# Nanobody variants against an antibiotic biosynthesis monooxygenase domain

The surface covered by the nanobody spanned helical segments, an adjoining loop and part of a strand on its target, an antibiotic biosynthesis monooxygenase domain protein from Cyanobacteriota. All structures and outcomes described here were computed, and none was measured.

Target sequence: MVNTKIRVLARVVAHPGKEEKLKALLLEIVEATRKEPGCITYELLQSPAIPTEFAFVAEWESEQAWRVHLDSAHIQQAFLEGEELFASPPDIRHYVLLA

Starting nanobody: EVQLVESGGGVVQPGGSLRLSCAASGFSFSFYAMYWYRQAAGIERELIASIYGSGATQYVDSVKGRFTISRDNSENTMYLQMNSLRAEDTGLYYCAKASKIIFVPVIIKNPDVDVWGQGTLVTVSS

The predicted pose of the binder on its target:
């Protein structure tokens, strides 16, 4: 396997009325994730026009580090706790940078 | 309480078709990968098809092109459409729920399963 840096885009949508609870959960994820091996950047965004819509924008040292993150206890627990807050399953995609 | 209930098994001739259903309850169905396993007499259960929350699917070679796994998240139900059935497809068919949320499909030979259904029998005989 090649240790190529990757970029990750994830879209997370709250049920109407659950925006503030979901935001709090996602901010805790950011804090913990930034401490993980291989996390280069990890940012949380919220749509100003559609407040239920959030996005993560991240860069990881390798796909392996990112997959360890997805399997980590804090991510698994956070999504179990947040099951009632998400309107749909998170849409998570990874990329290599071209430009 | 998490429950998985299979149905749709039966007796069918070689070349025939069956559609299995797995009704799920007690968890956020759309978030979890779901699996179909089968067990022939005297053999360990084998994973035959996977479907992820994203809708992505994976199959073992022996069923690829003949079986189609699908899910209806609004009905909390997973399906297995089985076409071109062969005698070797005879066995108990189980639905299974992944123990962890798998966000991105990967090839998994032995996924972690936390809940099994009771099984539905498929018999392919002439």
């Amino acid at each position: 396997m090649v240790n190529t840096k990757i970029r990750v885009l994830a879209r997370v949508v709250a049920h109407p009325g659950k925006e503030e609870k979901l935001k709090a959960l996602l901010l805790e994820i950011v804090e913990a994730t930034r401490k993980e091996p291989g996390c280069i950047t990890y940012e949380l965004l919220q749509s100003p026009a559609i407040p239920t819509e959030f996005a993560f924008v991240a860069e990881w040292e390798s796909e392996q580090a990112w997959r360890v993150h997805l399997d980590s206890a804090h991510i698994q627990q956070a999504f179990l706790e947040g099951e009632e807050l998400f309107a749909s399953p998170p849409d998570i995609r990874h990329y290599v940078l071209l430009a | 309480e998490v429950q998985l209930v299979e149905s749709g098994g039966g007796v069918v001739q070689p070349g025939g078709s069956l559609r299995l259903s797995c009704a799920a309850s007690g968890f956020s169905f759309s978030f979890y990968a779901m699996y179909w396993y089968r067990q022939a007499a005297g053999i360990e259960r084998e994973l035959i098809a996977s479907i992820y929350g994203s809708g992505a699917t994976q199959y073992v070679d022996s069923v690829k092109g003949r079986f189609t796994i699908s899910r209806d998240n609004s009905e909390n139900t997973m399906y297995l459409q089985m076409n071109s059935l062969r005698a070797e497809d005879t066995g108990l068919y189980y639905c299974a729920k992944a123990s962890k949320i798998i966000f991105v499909p990967v090839i998994i030979k032995n996924p972690d399963v936390d809940v099994w259904g009771q099984g539905t029998l498929v018999t392919v005989s002439s």

Each variant was made from and compared with the baseline, the best design so far. Numbering runs sequentially along each chain, without an antibody scheme. Mutations and CDRs (the binding loops) always belong to the nanobody.

## 1. Positions 101 and 106

The first variant combined I to Y at position 101 with V to S at position 106, both in CDR3. The starting design had no reliable placement, so its contacts were unknown. Against this baseline, the variant won by a wide margin on predicted affinity and was kept.

Y101 lay against target F79 and L80 and hydrogen-bonded to E83 and, through its backbone, Q76. S106 only grazed target R67. The contacts suggested a larger role for tyrosine, but neither mutation was tested alone.

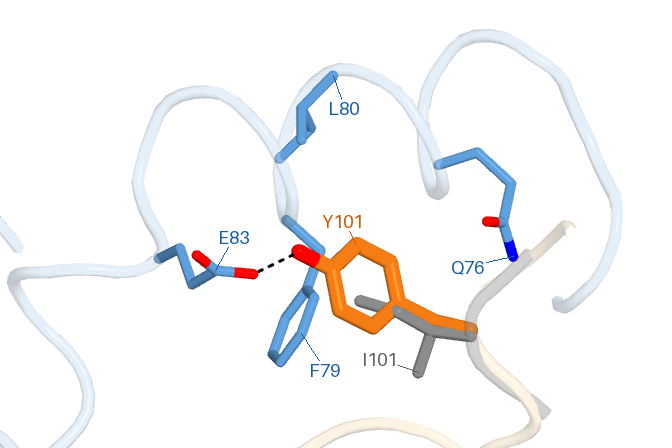
I (gray) to Y (orange) at position 101, with target Q76, F79, L80 and E83 in blue. Here and below, any dashes link polar atoms that lie close in one sampled model; only those that persist from model to model count as bonds in the text.

## 2. Position 32

Y to R at position 32 replaced a CDR1 ring that brushed target L80 and E83. It appeared to improve modelled binding and was carried forward. R32 found no lasting partner, and nanobody S28 stopped packing against target E83, so the contacts did not explain the gain.

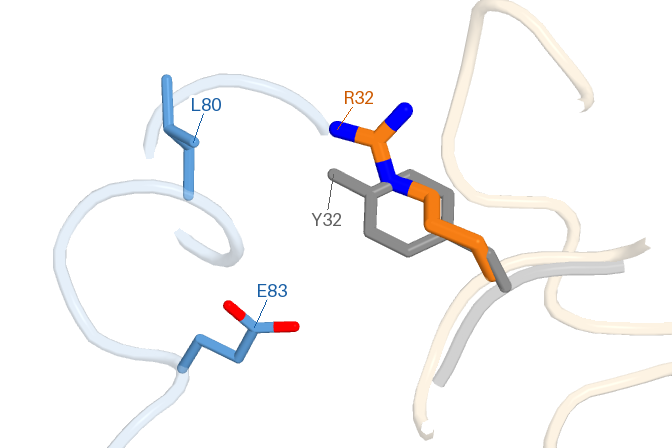
Y to R at position 32, with target L80 and E83.

## 3. Positions 31 and 101

F to H at position 31 accompanied Y to N at position 101. F31 had touched target F79, E83, F86, S88 and P89, while Y101 had engaged target Q76, F79, L80 and E83. Predicted binding fell steeply, and the baseline stood. The variant could not be placed reliably, perhaps because both replacements offered less nonpolar surface, though their effects were inseparable.

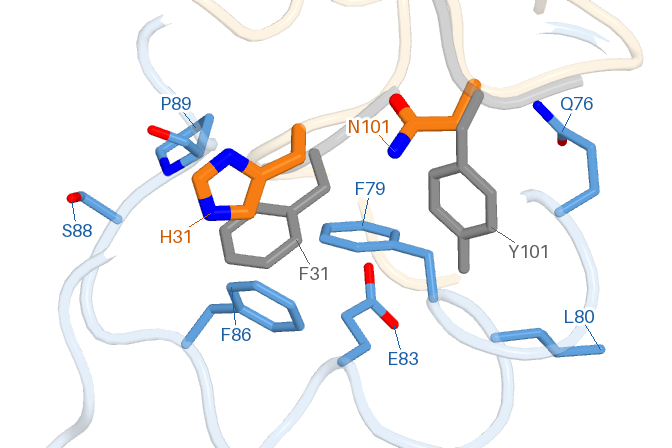
F to H at position 31 and Y to N at position 101, overlaid on the earlier pose near target F79, E83 and P89.

## 4. Position 30

S to R at position 30 lengthened a CDR1 residue with no consistent contact. This form was predicted to perform better than the baseline and replaced it. R30 hydrogen-bonded to the target backbone at E83 and F86, probably helped by its longer reach. Nanobody V104 also gained contact with target L70.

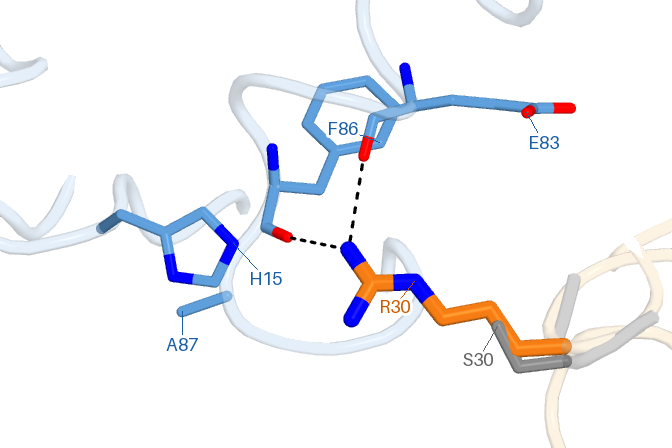
S to R at position 30, with target H15, E83, F86 and A87.

## 5. Position 53

G to P at position 53 altered a CDR2 residue that skimmed target P89. The computed verdict was beneficial, and proline was retained. Its ring rested against target P89 and may have stiffened CDR2, apparently outweighing the lost bond from nanobody R30 to target F86.

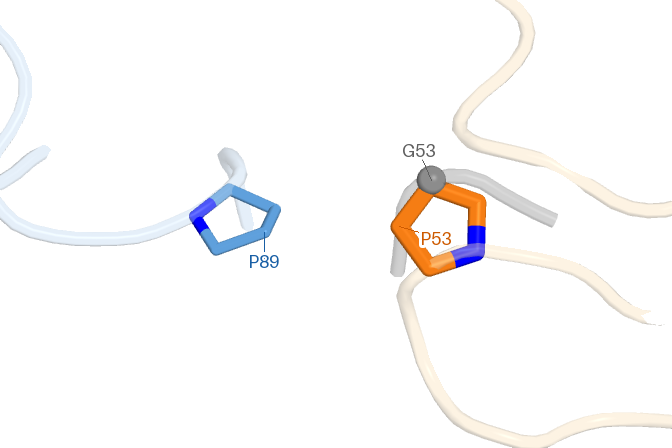
G to P at position 53, with target P89.

## 6. Position 101

Y to K at position 101 removed the ring lying against target F79, L80 and E83. For predicted binding, this was highly detrimental, and the baseline stayed. No reliable pose emerged. Although lysine could in principle pair with target E83, a flexible charged chain probably made a poor cover for the hydrophobic residues nearby.

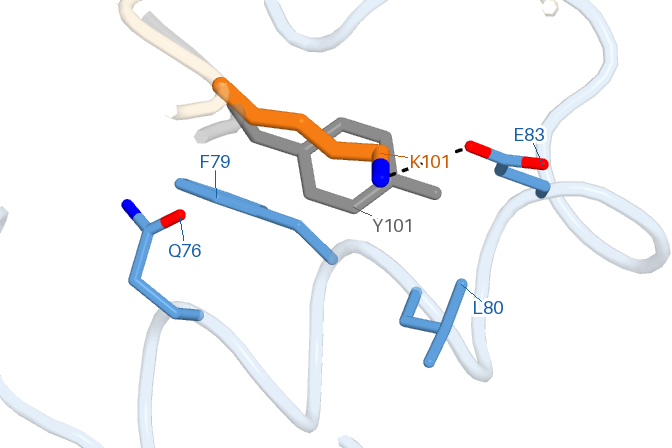
Y to K at position 101, with target Q76, F79, L80 and E83.

## 7. Position 31

F to L at position 31 replaced the CDR1 ring touching target E83, F86, S88 and P89. The variant roughly tied with the baseline on predicted affinity and was not adopted. Leucine still met target E83 and P89, suggesting that a smaller hydrophobic group sufficed.

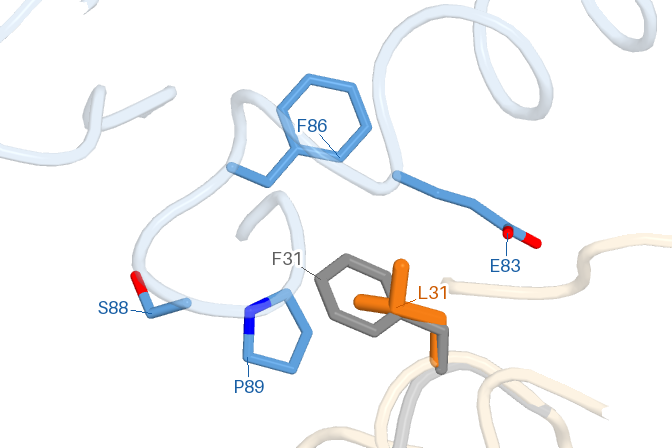
F to L at position 31, with target E83, F86, S88 and P89.

## 8. Positions 101 and 103

Y to H at position 101 was paired with F to N at position 103. Y101 had engaged target Q76, F79, L80 and E83, and F103 had covered target F79, P89, P90 and I92. The pair appeared to impair modelled binding severely and was dropped.

H101 preserved most of tyrosine's contacts. N103 kept target F79 and bonded to the P90 backbone but lost the remaining packing, making it the likelier, though unproven, cause.

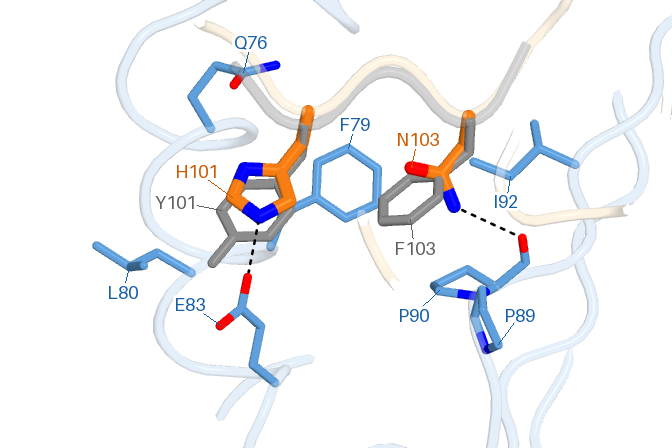
Y to H at position 101 and F to N at position 103, with target F79, E83, P90 and I92.

## 9. Position 100

K to N at position 100 changed a CDR3 lysine that touched target Q76 and formed a salt bridge with D71. Predicted binding went down sharply, so lysine stayed. Asparagine hydrogen-bonded to target D71, but the pose shifted and nanobody Y101 lost target Q76 and L80. The charge pair may have held the loop in register.

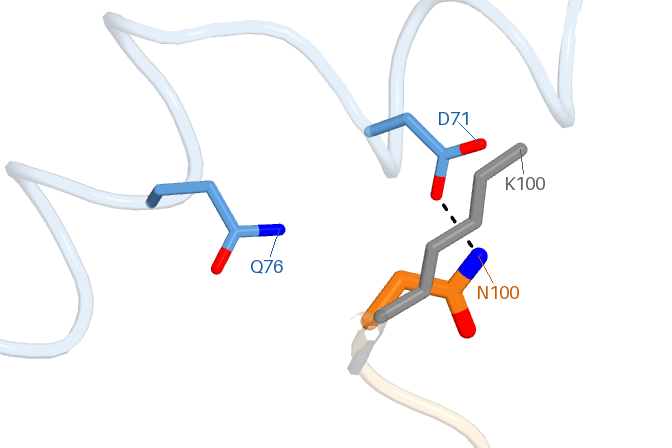
K to N at position 100, with target D71 and Q76 and the old binder overlaid on the new pose.

## 10. Position 104

V to G at position 104 removed a CDR3 side chain nestled against target W66, L70 and I92. This form performed worse than the baseline in the prediction and was set aside. Glycine made only glancing contact with target I92, probably leaving the hydrophobic patch underfilled.

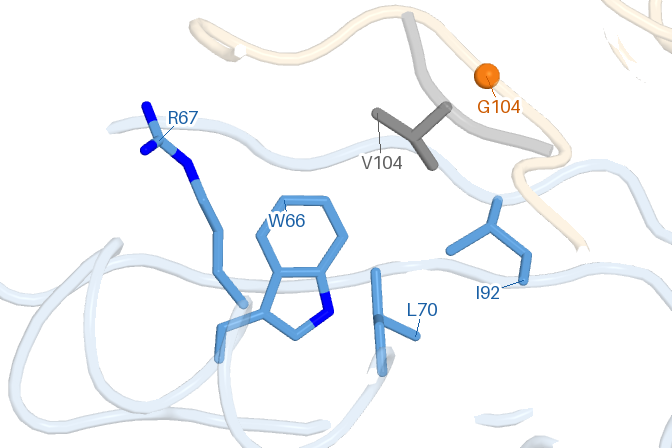
V to G at position 104, with target W66, R67, L70 and I92.

## 11. Position 106

S to R at position 106 enlarged a residue that scarcely reached target R67. The computed verdict was inconsequential, and serine remained. The new arginine brought like charges together, but flexibility at the interface edge may have softened the repulsion.

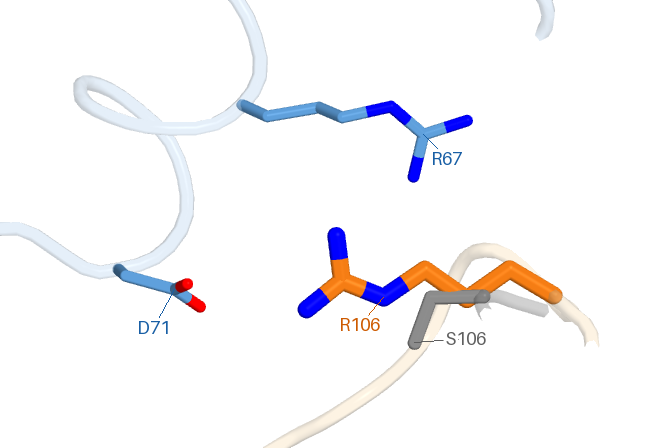
S to R at position 106, with target R67 and D71.

## 12. Position 104

V to Y at position 104 added bulk where valine met target W66, L70 and I92. The mutation was detrimental to predicted binding and was discarded. Tyrosine kept target I92 and hydrogen-bonded to R93 but left W66 and L70, suggesting that it was too large for valine's niche.

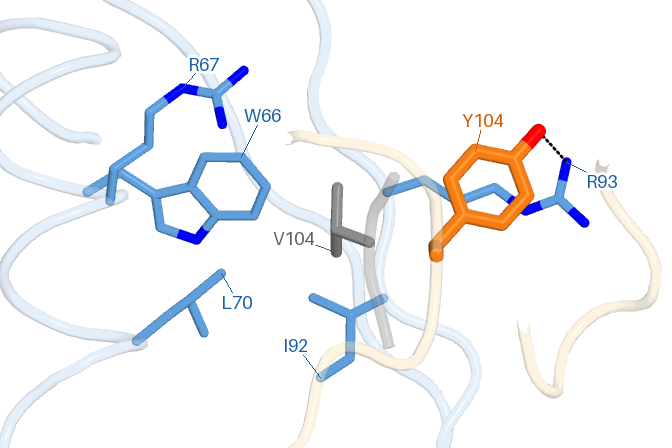
V to Y at position 104, with target W66, L70, I92 and R93.

## 13. Position 30

R to F at position 30 replaced an arginine that now bonded to the backbone of target A87. The variant came out about level on predicted affinity, leaving the baseline unchanged. Phenylalanine lay against target S88 and P89, so packing may have compensated for the lost hydrogen bond.

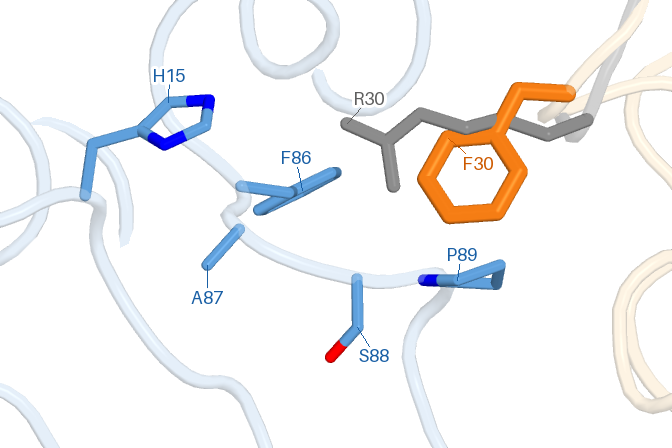
R to F at position 30, with target A87, S88 and P89.

## 14. Position 31

F to R at position 31 put a charge where the ring had met target E83, F86, S88 and P89. It appeared to weaken modelled binding greatly and was rejected. The nanobody had no dependable placement. Since leucine was tolerated, this site probably required nonpolar character more than aromaticity.

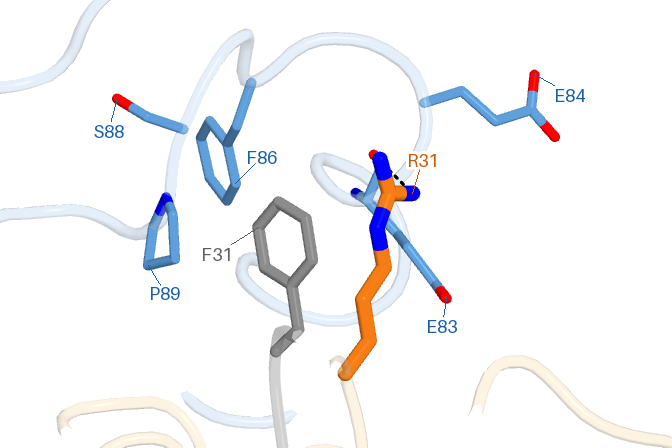
F to R at position 31, with target E83, E84, F86, S88 and P89.

## 15. Position 28

S to R at position 28 replaced a CDR1 serine hydrogen-bonded to target E83. Predicted binding stayed about the same, and serine was kept. Arginine touched target E83 and formed a salt bridge with E84, perhaps merely trading one polar interaction for another.

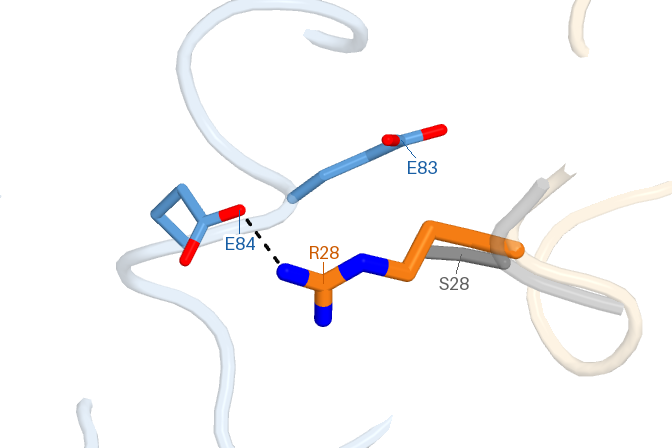
S to R at position 28, with target E83 and E84.

## 16. Position 105

P to E at position 105 changed a CDR3 residue whose backbone hydrogen-bonded to target R67. This form was predicted to perform worse than the baseline and was not retained. The bond survived, so the contacts offered no clear explanation, although proline may have helped shape the loop.

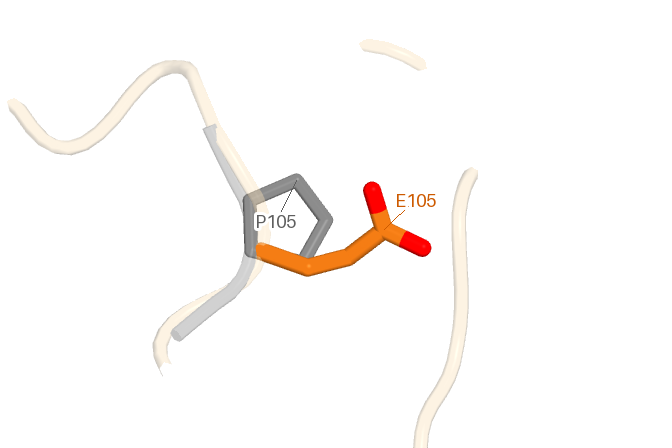
P to E at position 105, with no target residue near enough to draw.

## 17. Position 103

F to S at position 103 removed the ring spanning target F79, P89, P90 and I92. The computed verdict was strongly detrimental, and the baseline held. Serine only just reached target I92. As with asparagine earlier, a small polar group apparently could not cover this broad nonpolar patch.

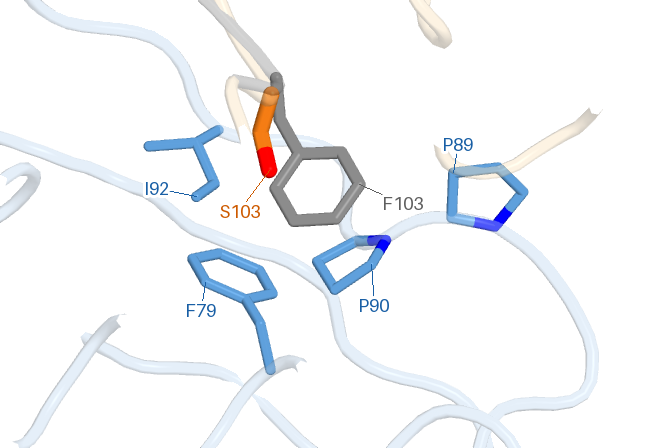
F to S at position 103, with target F79, P89, P90 and I92.

## 18. Position 53

P to H at position 53 exchanged the ring resting on target P89. For predicted binding, the mutation was very harmful, and proline stayed. Histidine kept target P89 and bonded to the P90 backbone, but nanobody F31 lost target S88 and nanobody P105 lost target R67. Greater bulk or a looser backbone may have disturbed the fit.

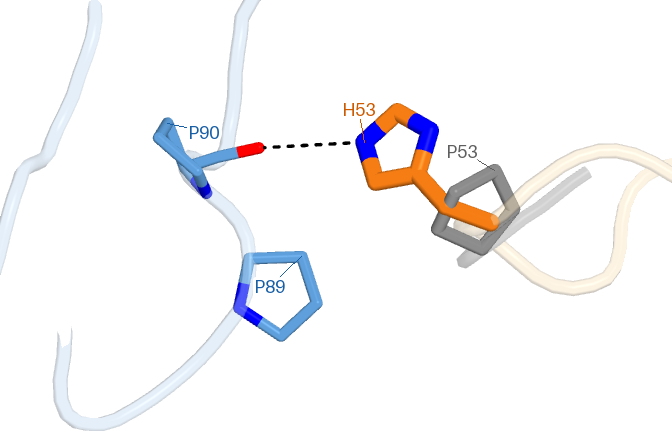
P to H at position 53, with target P89 and P90.

## The resulting design

Variant 5 was the best overall, with far better predicted binding than the start. Its mutations introduced R30, R32, P53, Y101 and S106.

Final nanobody: EVQLVESGGGVVQPGGSLRLSCAASGFSFRFRAMYWYRQAAGIERELIASIYPSGATQYVDSVKGRFTISRDNSENTMYLQMNSLRAEDTGLYYCAKASKYIFVPSIIKNPDVDVWGQGTLVTVSS

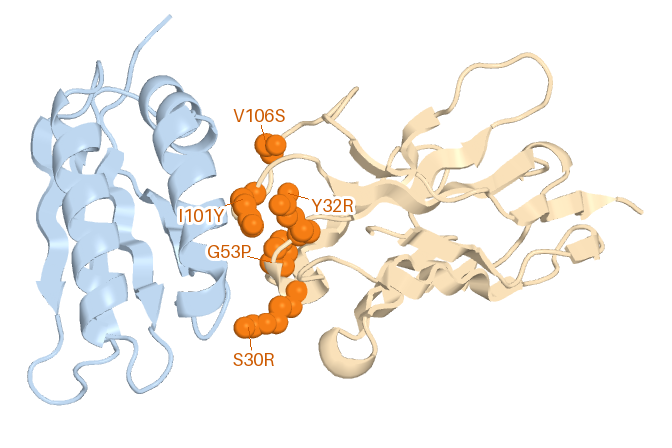
The final complex, with the target pale blue, the nanobody pale orange and side chains differing from the start as orange spheres.

The predictions favored an interface carried by CDR3: a positive charge at 100 for target D71, tyrosine at 101 across target F79, L80 and E83, a large hydrophobic ring at 103, and compact valine at 104. In support, they favored phenylalanine or leucine at 31 and proline at 53 and 105. Arginine and phenylalanine served similarly at 30, arginine was preferred to tyrosine at 32 for unclear reasons, and 28 and 106 accepted serine or arginine.

The predictions argued against positive charge at 31 or 101, small polar residues at 103, and either emptying or overfilling position 104. A new hydrogen bond was no guarantee of improvement when it came at the cost of hydrophobic packing or the salt bridge to target D71.